The target was an acyl carrier protein from Pseudonocardiaceae.

Target sequence: MDTDRIRETIIGFLRQVDGVPEHPSTEATFDELGVDSMSTMDLLLLVEKEFGIEIPDDRLPTITTVDRMVDFVASADQEARK

Starting nanobody, numbered sequentially along the chain: EVQLQASGGGLVQAGGSLRLSCAASGSEFGIVSMAWYRQSPGKERELVAKSRLGRITYADSVKGRFTISNDAAKNTVDLQMNSLKPEDTAVYYCNAVALFIPGGQLEVENVWGQGTQVTVSS

This is the structural model for those sequences.
């Protein structure tokens, strides 16, 4: 799957969170964007459902920005599509 | 920091029931998953039941007999164990994976409760 499509999908989910701008920085942490723990859980659920993946719990601390989430999804999607 | 308090173990006759309870406490956090594991002497710890982001998983050996349930208002997870068998005898451990709130770094904590002994006599 195209990383630009992955990025736009994740940004679309983020726009549903109250207070997140139309064009959020992809390098800002979710905390810096004002996304709380519960909204972060909702984002994780949407991403796992949309891309058919499961993010390992030990990888969650590294997935702190849109860019990092895109990188994880792109690599996991590549493995899952076998 | 999240802490887990487990309770509800004991001795019961085969065919009987027990309910285990686990309560999470600490600073503001989101819970990714809560689970029950068990360990018999000389064996590796095994998953019994897990609730992760609304998805529930059971070990094949307990399907239809055990039920995991959450109470988000109380941050508790319970394991209702019915139709108990001697092979269910083990120390049962609760586990949680918690996500810390914005205001600090995004952190994930993998937390284990103290074990509670379940003994099923024939």
């Amino acid at each position: 799957m195209d990383t630009d499509r992955i990025r736009e999908t994740i940004i679309g989910f983020l726009r549903q969170v109250d207070g997140v701008p139309e064009h959020p920085s992809t390098e800002a942490t979710f905390d810096e964007l004002g996304v709380d723990s519960m909204s972060t859980m909702d984002l994780l659920l949407l991403v796992e459902k949309e891309f058919g993946i499961e993010i390992p719990d030990d990888r969650l601390p590294t997935i702190t920005t849109v860019d990092r989430m895109v990188d994880f999804v792109a690599s996991a999607d590549q493995e899952a599509r076998k | 920091e999240v802490q887990l308090q487990a309770s509800g173990g004991g001795l019961v006759q085969a065919g009987g029931s027990l309910r285990l309870s686990c309560a999470a406490s600490g600073s503001e956090f989101g819970i990714v998953s809560m689970a029950w594991y068990r360990q018999s002497p000389g064996k590796e710890r095994e998953l019994v039941a897990k609730s992760r982001l609304g998805r529930i998983t059971y070990a094949d050996s307990v399907k239809g007999r055990f039920t995991i349930s959450n109470d988000a208002a109380k941050n508790t997870v319970d394991l209702q164990m019915n139709s108990l068998k001697p092979e269910d005898t083990a120390v049962y451990y609760c586990n949680a994976v918690a996500l810390f709130i914005p205001g600090g770094q995004l952190e994930v904590e993998n937390v284990w409760g103290q074990g509670t002994q379940v003994t099923v006599s024939s």

None of these binders was made or tested, so all structures and binding effects are predictions.

The first trial combined Val32Trp in the nanobody's CDR1, Arg52His in CDR2 and Leu106Asn in CDR3. The starting design, which served as the parent, had no reliable pose, so the old residues had no known partners. Predicted binding was essentially unchanged. The variant could not be placed on the target either, and the parent stayed.

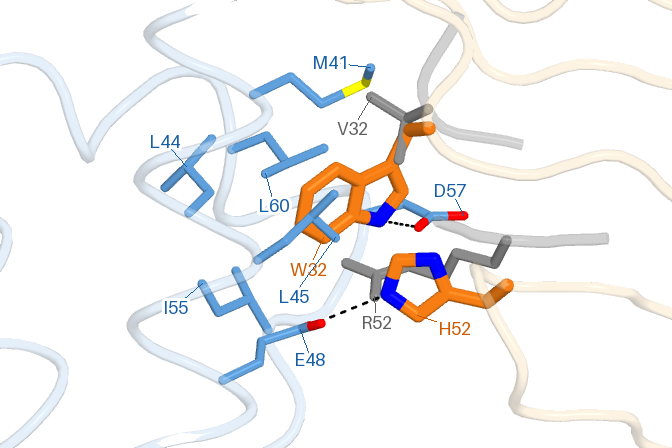
Val32Trp and Arg52His near target Met41, Leu44, Glu48 and Asp57, with old side chains in gray, new ones in orange and target residues in blue. In every panel, a dashed line is a polar contact in that particular model; some don't hold up in repeat predictions, and the text doesn't count them.

Trial 2 made Gly103Arg, Gln105Gly and Leu106Ile in CDR3 of the same unplaced parent. The result was a large predicted gain, and this variant became the parent. It had a defined pose, with Ile106 against target Pro61 and Thr64, while Arg103 and Gly105 only grazed the target. Glycine's flexibility and isoleucine's branching may have helped the loop fit, but no mutation could be credited alone.

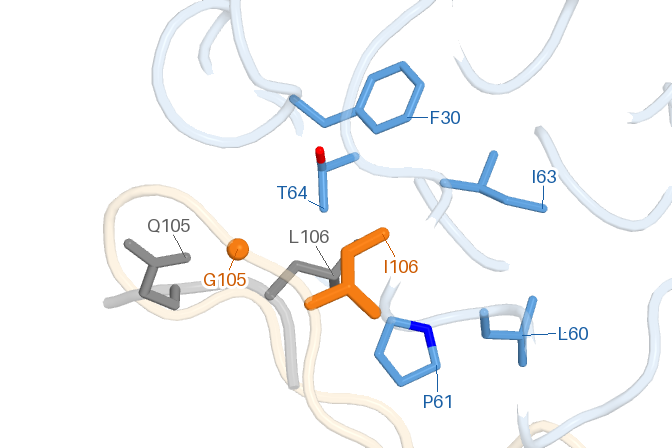
Leu106Ile and Gln105Gly beside target Phe30, Leu60, Pro61 and Thr64.

Trial 3 paired Arg52Asn with Gly104Thr. Arg52 had formed salt bridges with target Glu48 and Asp57, lain against Glu54 and hydrogen-bonded to the Ile55 backbone; Gly104's backbone had bonded to target Asp31. By the model, the variant was far less likely to bind. Asn52 kept only the Ile55 bond, Thr104 had no stable partner, and binder Ile101 lost its backbone bond to target Ser37. A short, neutral amide probably could not replace arginine among these acids, even though binder Lys50 now paired with Asp57.

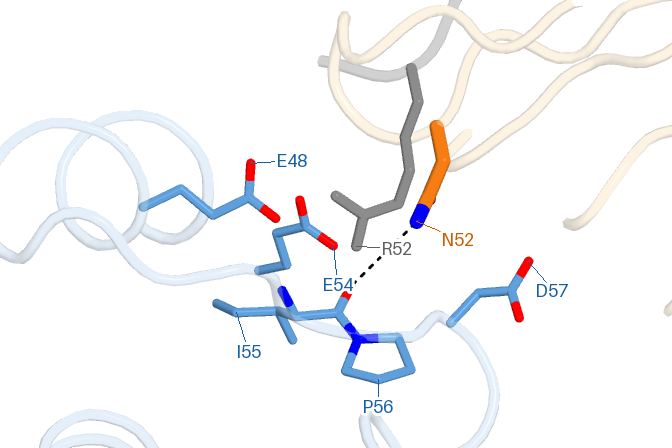
Arg52Asn among target Glu48, Glu54, Ile55 and Asp57.

In trial 4, Phe29Ser replaced a CDR1 residue that brushed target Ser37 and Met38, and Arg55Tyr replaced a CDR2 residue salt-bridged to target Glu48 and Glu54. Predicted binding was reduced. Ser29 just reached target Ser37, Tyr55 skimmed target Lys49, and binder Val32, Leu53 and Leu99 each lost hydrophobic packing. The missing positive charge was a plausible cause, though Phe29 might also have supported its loop.

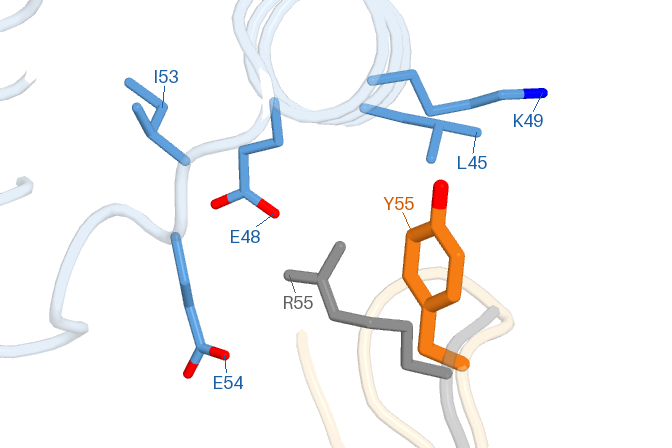
Arg55Tyr near target Glu48, Lys49 and Glu54.

Trial 5 combined Arg52Asn with Ile106Val and Val108Leu. Arg52 had held the target's acidic patch, Ile106 had rested on target Pro61 and Thr64, and Val108 on target Leu60 and Pro61. The set was predicted to diminish binding severely, and no reliable pose remained. This again pointed to Arg52, although resizing the CDR3 side chains could have added to the damage.

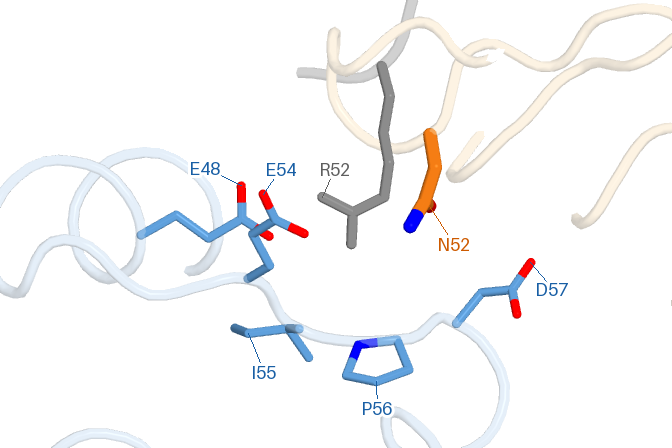
Arg52Asn with target Glu48, Glu54 and Asp57.

Trial 6 introduced Gly30Ala and Ile101Val. Gly30 had lightly touched Ser37, Met38 and Met41 on a target helix. Ile101 had packed against target Asp31, Ser37 and Thr40, with a backbone bond to Ser37. The variant outperformed the parent in silico and replaced it. Ala30 sat firmly on the residues glycine had only brushed, Val101 added target Asp36 to isoleucine's contacts, and binder Glu28 gained a backbone bond to Ser37. Binder Val32 and Leu99 left Met41, but small nonpolar side chains seemed to fit snugly around Ser37.

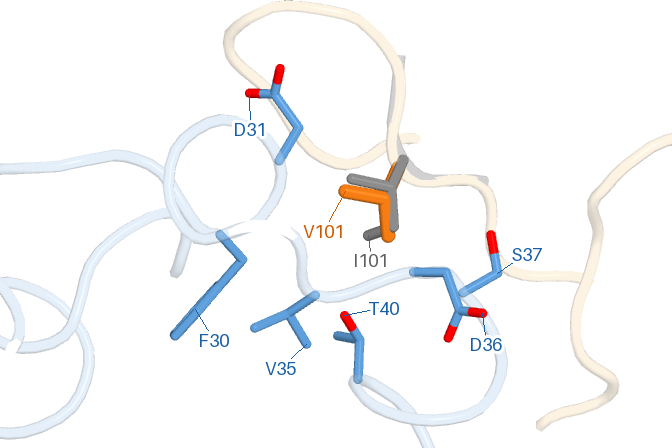
Ile101Val beside target Asp31, Asp36, Ser37 and Thr40.

Trial 7 tried Glu28Gly and Val97Ile. Glu28 had bonded to target Ser37 through its backbone, and Val97, in CDR3, had leaned on target Asp57. There was no appreciable predicted gain or loss, so the parent was kept. Both contacts survived, which made sense at position 28 because a backbone bond does not require the glutamate side chain.

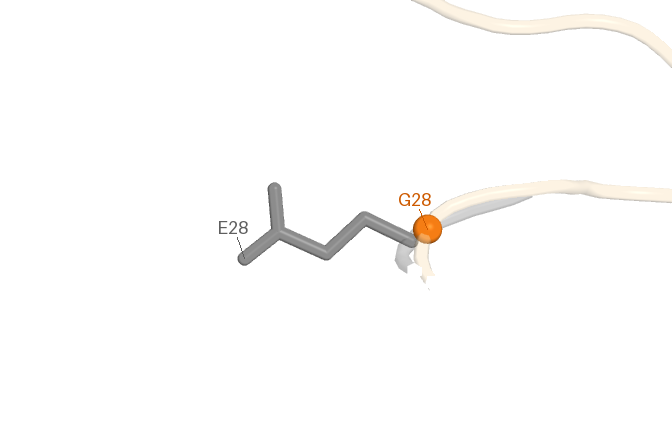
Glu28Gly, with no target residue close enough to be drawn.

Trial 8 paired Val97Ile, at that same Asp57 contact, with Ile31Ala, where the binder's isoleucine had only grazed target Met41. Predicted binding improved, and both mutations were carried forward. Their own contacts stayed the same, but binder Leu53 now reached target Leu45, Val101 reached target Phe30, and Leu99 made a backbone bond to target Ser37. Since Val97Ile had brought no gain alongside Glu28Gly, trimming position 31 may have let the loops settle, though Ile31Ala was never tried alone.

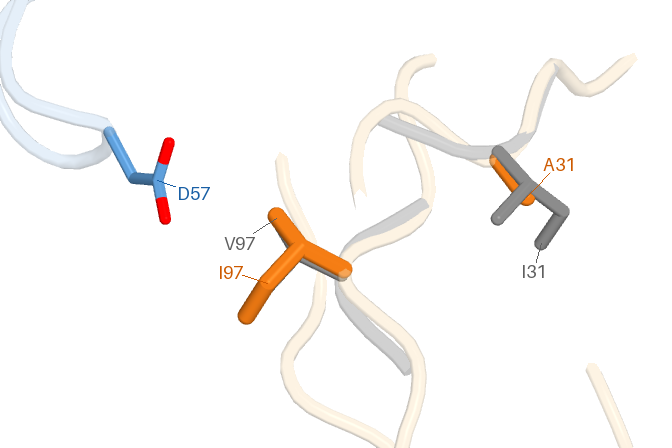
Val97Ile and Ile31Ala, with target Asp57.

Trial 9 made Phe29Leu, Arg55Ile and Leu99Tyr. Phe29 had skimmed target Ser37 and Met38, Arg55 had paired with target Glu54, and Leu99 had packed on target Ser37 and Thr40 while bonding to Ser37. A large predicted loss followed, with no dependable pose. Removing a charge while putting a bulky ring against the helix could explain it, but the effects could not be separated.

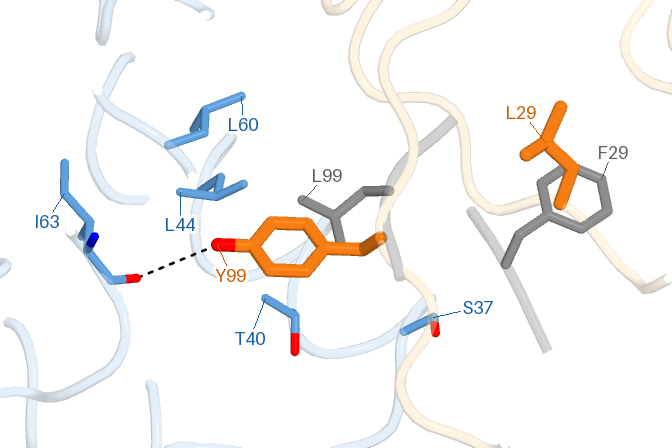
Leu99Tyr and Phe29Leu, with target Ser37, Thr40, Leu44 and Leu60.

Trial 10 brought Arg55Gln, Phe100Trp and Val101Ile. Arg55 had been salt-bridged to target Glu54, Phe100 had brushed target Ser37, and Val101 had nestled among target Phe30, Asp31, Asp36, Ser37 and Thr40. This variant underperformed the parent in silico. Gln55 found no lasting partner and Trp100 remained peripheral. Ile101 lacked the Phe30 and Asp36 contacts, and binder Ile106 also left Phe30. Both the lost charge and the extra bulk at 101 probably mattered.

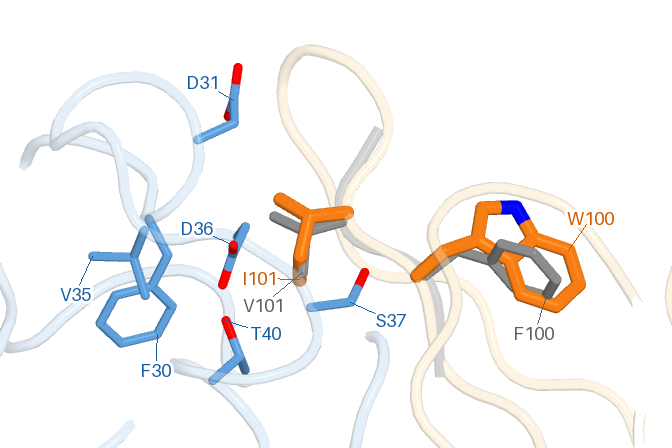
Val101Ile and Phe100Trp near target Phe30, Asp36, Ser37 and Thr40.

In trial 11 the mutations were Leu53Ile, Leu99Ile and Ile106Glu. Leu53 had lain on target Leu44, Leu45 and Glu48, Leu99 on target Ser37 and Thr40, and Ile106 on target Phe30, Pro61 and Thr64. Predicted binding was sharply reduced, and the model could not place the binder with confidence. Glutamate seemed a poor match for a largely nonpolar patch on an acidic protein, and isoleucine's earlier branch might not have fitted the leucine sites.

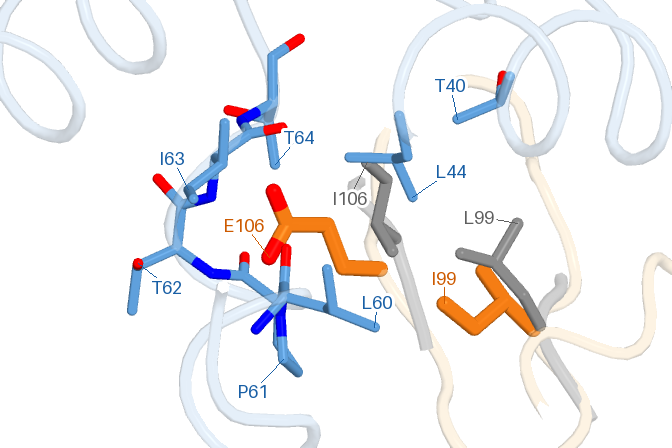
Ile106Glu and Leu99Ile, laid onto the parent's pose, near target Thr40, Leu60, Pro61 and Thr64.

Trial 12 combined Ala30Gly with Arg103Pro. Ala30 had packed against target Ser37, Met38 and Met41, while Arg103 had made slight contact with target Asp31. The model rated the variant less likely to bind. Pro103 still grazed Asp31. Gly30 traded its packing for a backbone bond to Ser37, while binder Glu28 and Leu99 lost theirs. This fitted a useful role for alanine's methyl group, although proline could also have distorted CDR3.

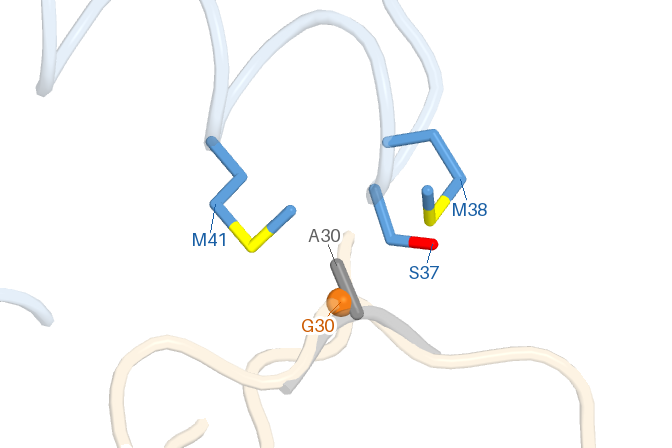
Ala30Gly against target Ser37, Met38 and Met41.

Trial 13 made Arg55Ser, Gly105Asp and Ile106Val. Arg55 had paired with target Glu54, Gly105 had skimmed target Asp31 and Thr64, and Ile106 had covered target Phe30, Pro61 and Thr64. The variant badly underperformed in silico. Ser55 made no stable contact, Asp105 only brushed Thr64, and Val106 exchanged Phe30 for target Leu60. Binder Leu53 slid from target Leu44 and Glu48 to Met41, and Leu99 lost its bond to target Ser37. The more negative binder probably suited this acidic surface poorly.

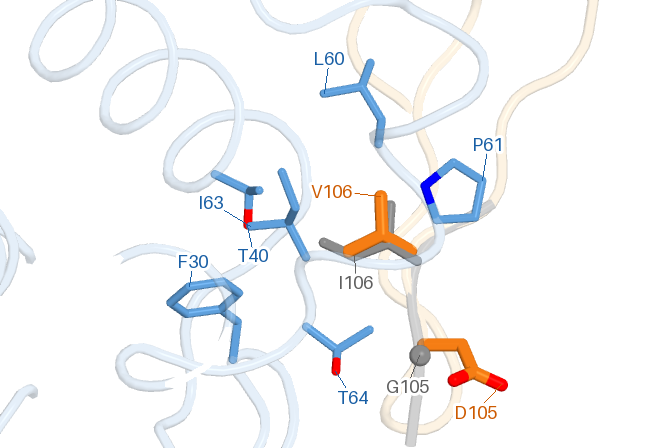
Ile106Val and Gly105Asp near target Phe30, Leu60, Pro61 and Thr64.

Trial 14 introduced Arg103Asn and Gly105His, where the old residues had lightly touched target Asp31, together with Ile106Thr at the patch around target Phe30 and Pro61. These were predicted to diminish binding greatly. Asn103 made a backbone bond to Asp31, and Thr106 bonded to the target's Ile63 backbone, but His105 had no steady partner. Thr106 and binder Val101 were both off Phe30, and binder Leu99 left target Ser37. The new hydrogen bonds apparently did not make up for the lost packing.

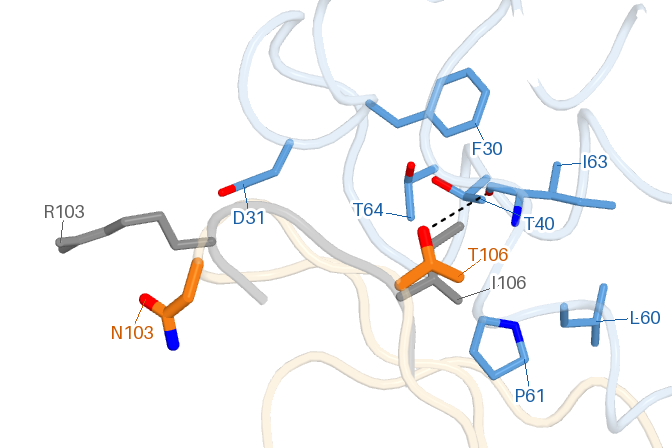
Ile106Thr and Arg103Asn near target Phe30, Asp31, Pro61 and Ile63.

Trial 15 tried Ala30Leu, Ile97Trp and Ile106Leu. Ala30 had sat on target Ser37, Met38 and Met41, Ile97 on target Asp57, and Ile106 on target Phe30, Pro61 and Thr64. The predicted loss was large. The pose shifted: Leu30 kept the same partners, Trp97 extended to target Asp58, and Leu106 moved to target Thr40, Leu44, Leu60 and Ile63. Binder Glu28 and Leu99 lost their bonds to Ser37. Added bulk may have pushed the nanobody out of register, despite new polar contacts with Asp57.

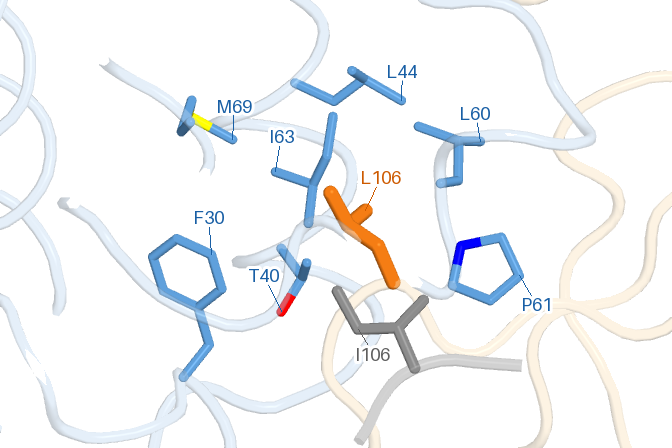
Ile106Leu among target Phe30, Thr40, Leu44, Leu60 and Ile63.

Trial 16 paired Leu53Trp with Leu99His. These leucines had lain along one target helix, the first on Leu44, Leu45 and Glu48 and the second on Ser37 and Thr40. By the model, binding became much less likely, and no trustworthy pose emerged. Rigid rings may have fitted the helix poorly, though the result with isoleucines in trial 11 suggested that shape mattered as well as size.

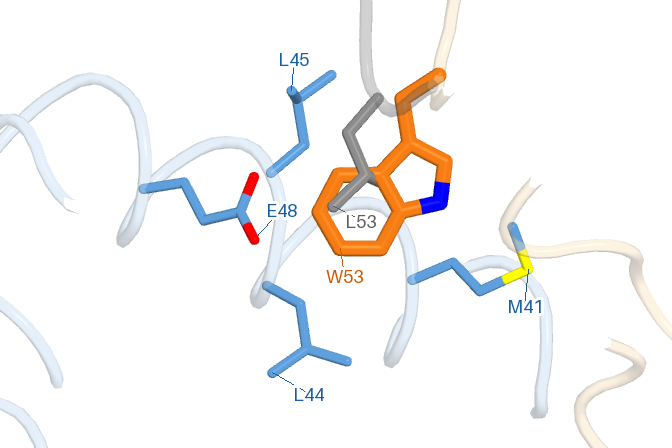
Leu53Trp beside target Met41, Leu44, Leu45 and Glu48.

Trial 17 combined Pro102Asp, at a residue that had grazed target Asp31, with Ile106Leu, at the contact with target Phe30, Pro61 and Thr64. Predicted binding was reduced. Asp102 stayed near Asp31, while Leu106 kept Thr64 but exchanged Phe30 and Pro61 for target Leu60. Binder Gly104 lost its bond to Asp31, and Leu99 moved from target Ser37 to Met41. Charge repulsion, the loss of proline's rigidity and leucine's different branching were all possible causes.

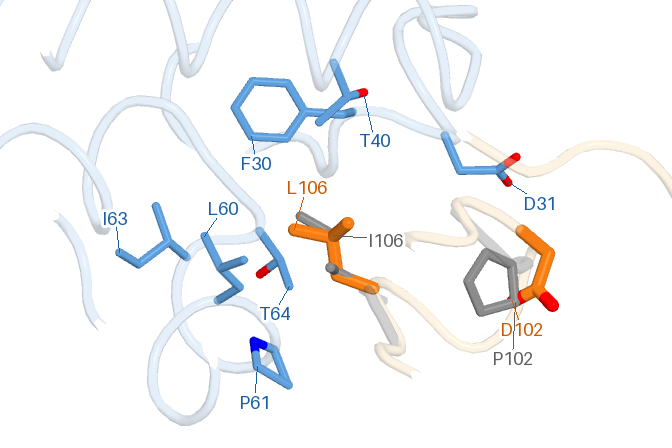
Ile106Leu and Pro102Asp near target Phe30, Asp31, Leu60 and Thr64.

The best design came from trial 8 and carried Gly30Ala, Ile31Ala, Val97Ile, Ile101Val, Gly103Arg, Gln105Gly and Leu106Ile. It far outperformed the start in silico and had a confidently modelled interface.

Final sequence: EVQLQASGGGLVQAGGSLRLSCAASGSEFAAVSMAWYRQSPGKERELVAKSRLGRITYADSVKGRFTISNDAAKNTVDLQMNSLKPEDTAVYYCNAIALFVPRGGIEVENVWGQGTQVTVSS

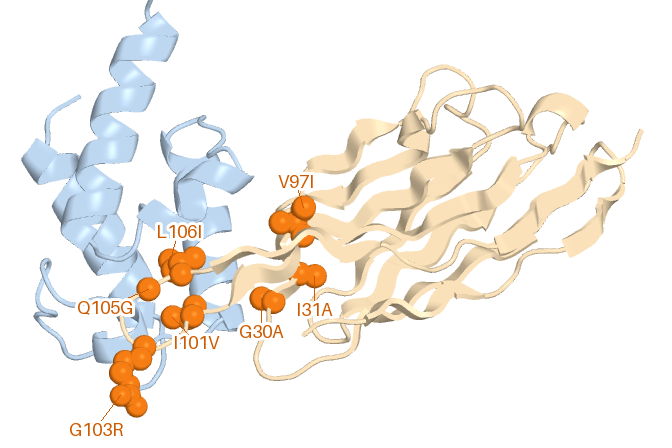
The final complex, with the target in pale blue, the binder in pale orange and side chains that differ from the start as orange spheres.

The predictions favored a binder that met the target's acidic patch with long, positive side chains: Arg52 for target Glu48 and Asp57, and Arg55 for target Glu54. Around target Ser37, they favored compact nonpolar residues, Ala30 and Val101, with backbone hydrogen bonds from binder positions 28, 99 and 101. Leu53 and Leu99 suited the rest of that helix. Ile106 and Val108 covered the target's Phe30, Leu60 and Pro61 patch, with Ile97 resting on target Asp57 and Gly104 bonding to target Asp31.

Once a pose was established, the predictions argued against neutralizing Arg52 or Arg55, adding acids at positions 102, 105 or 106, and placing rings at 53 or 99. Even conservative replacements of Ile106 appeared only in variants with reduced predicted binding. Because every trial changed several residues, these preferences were better supported as a pattern than at any single position.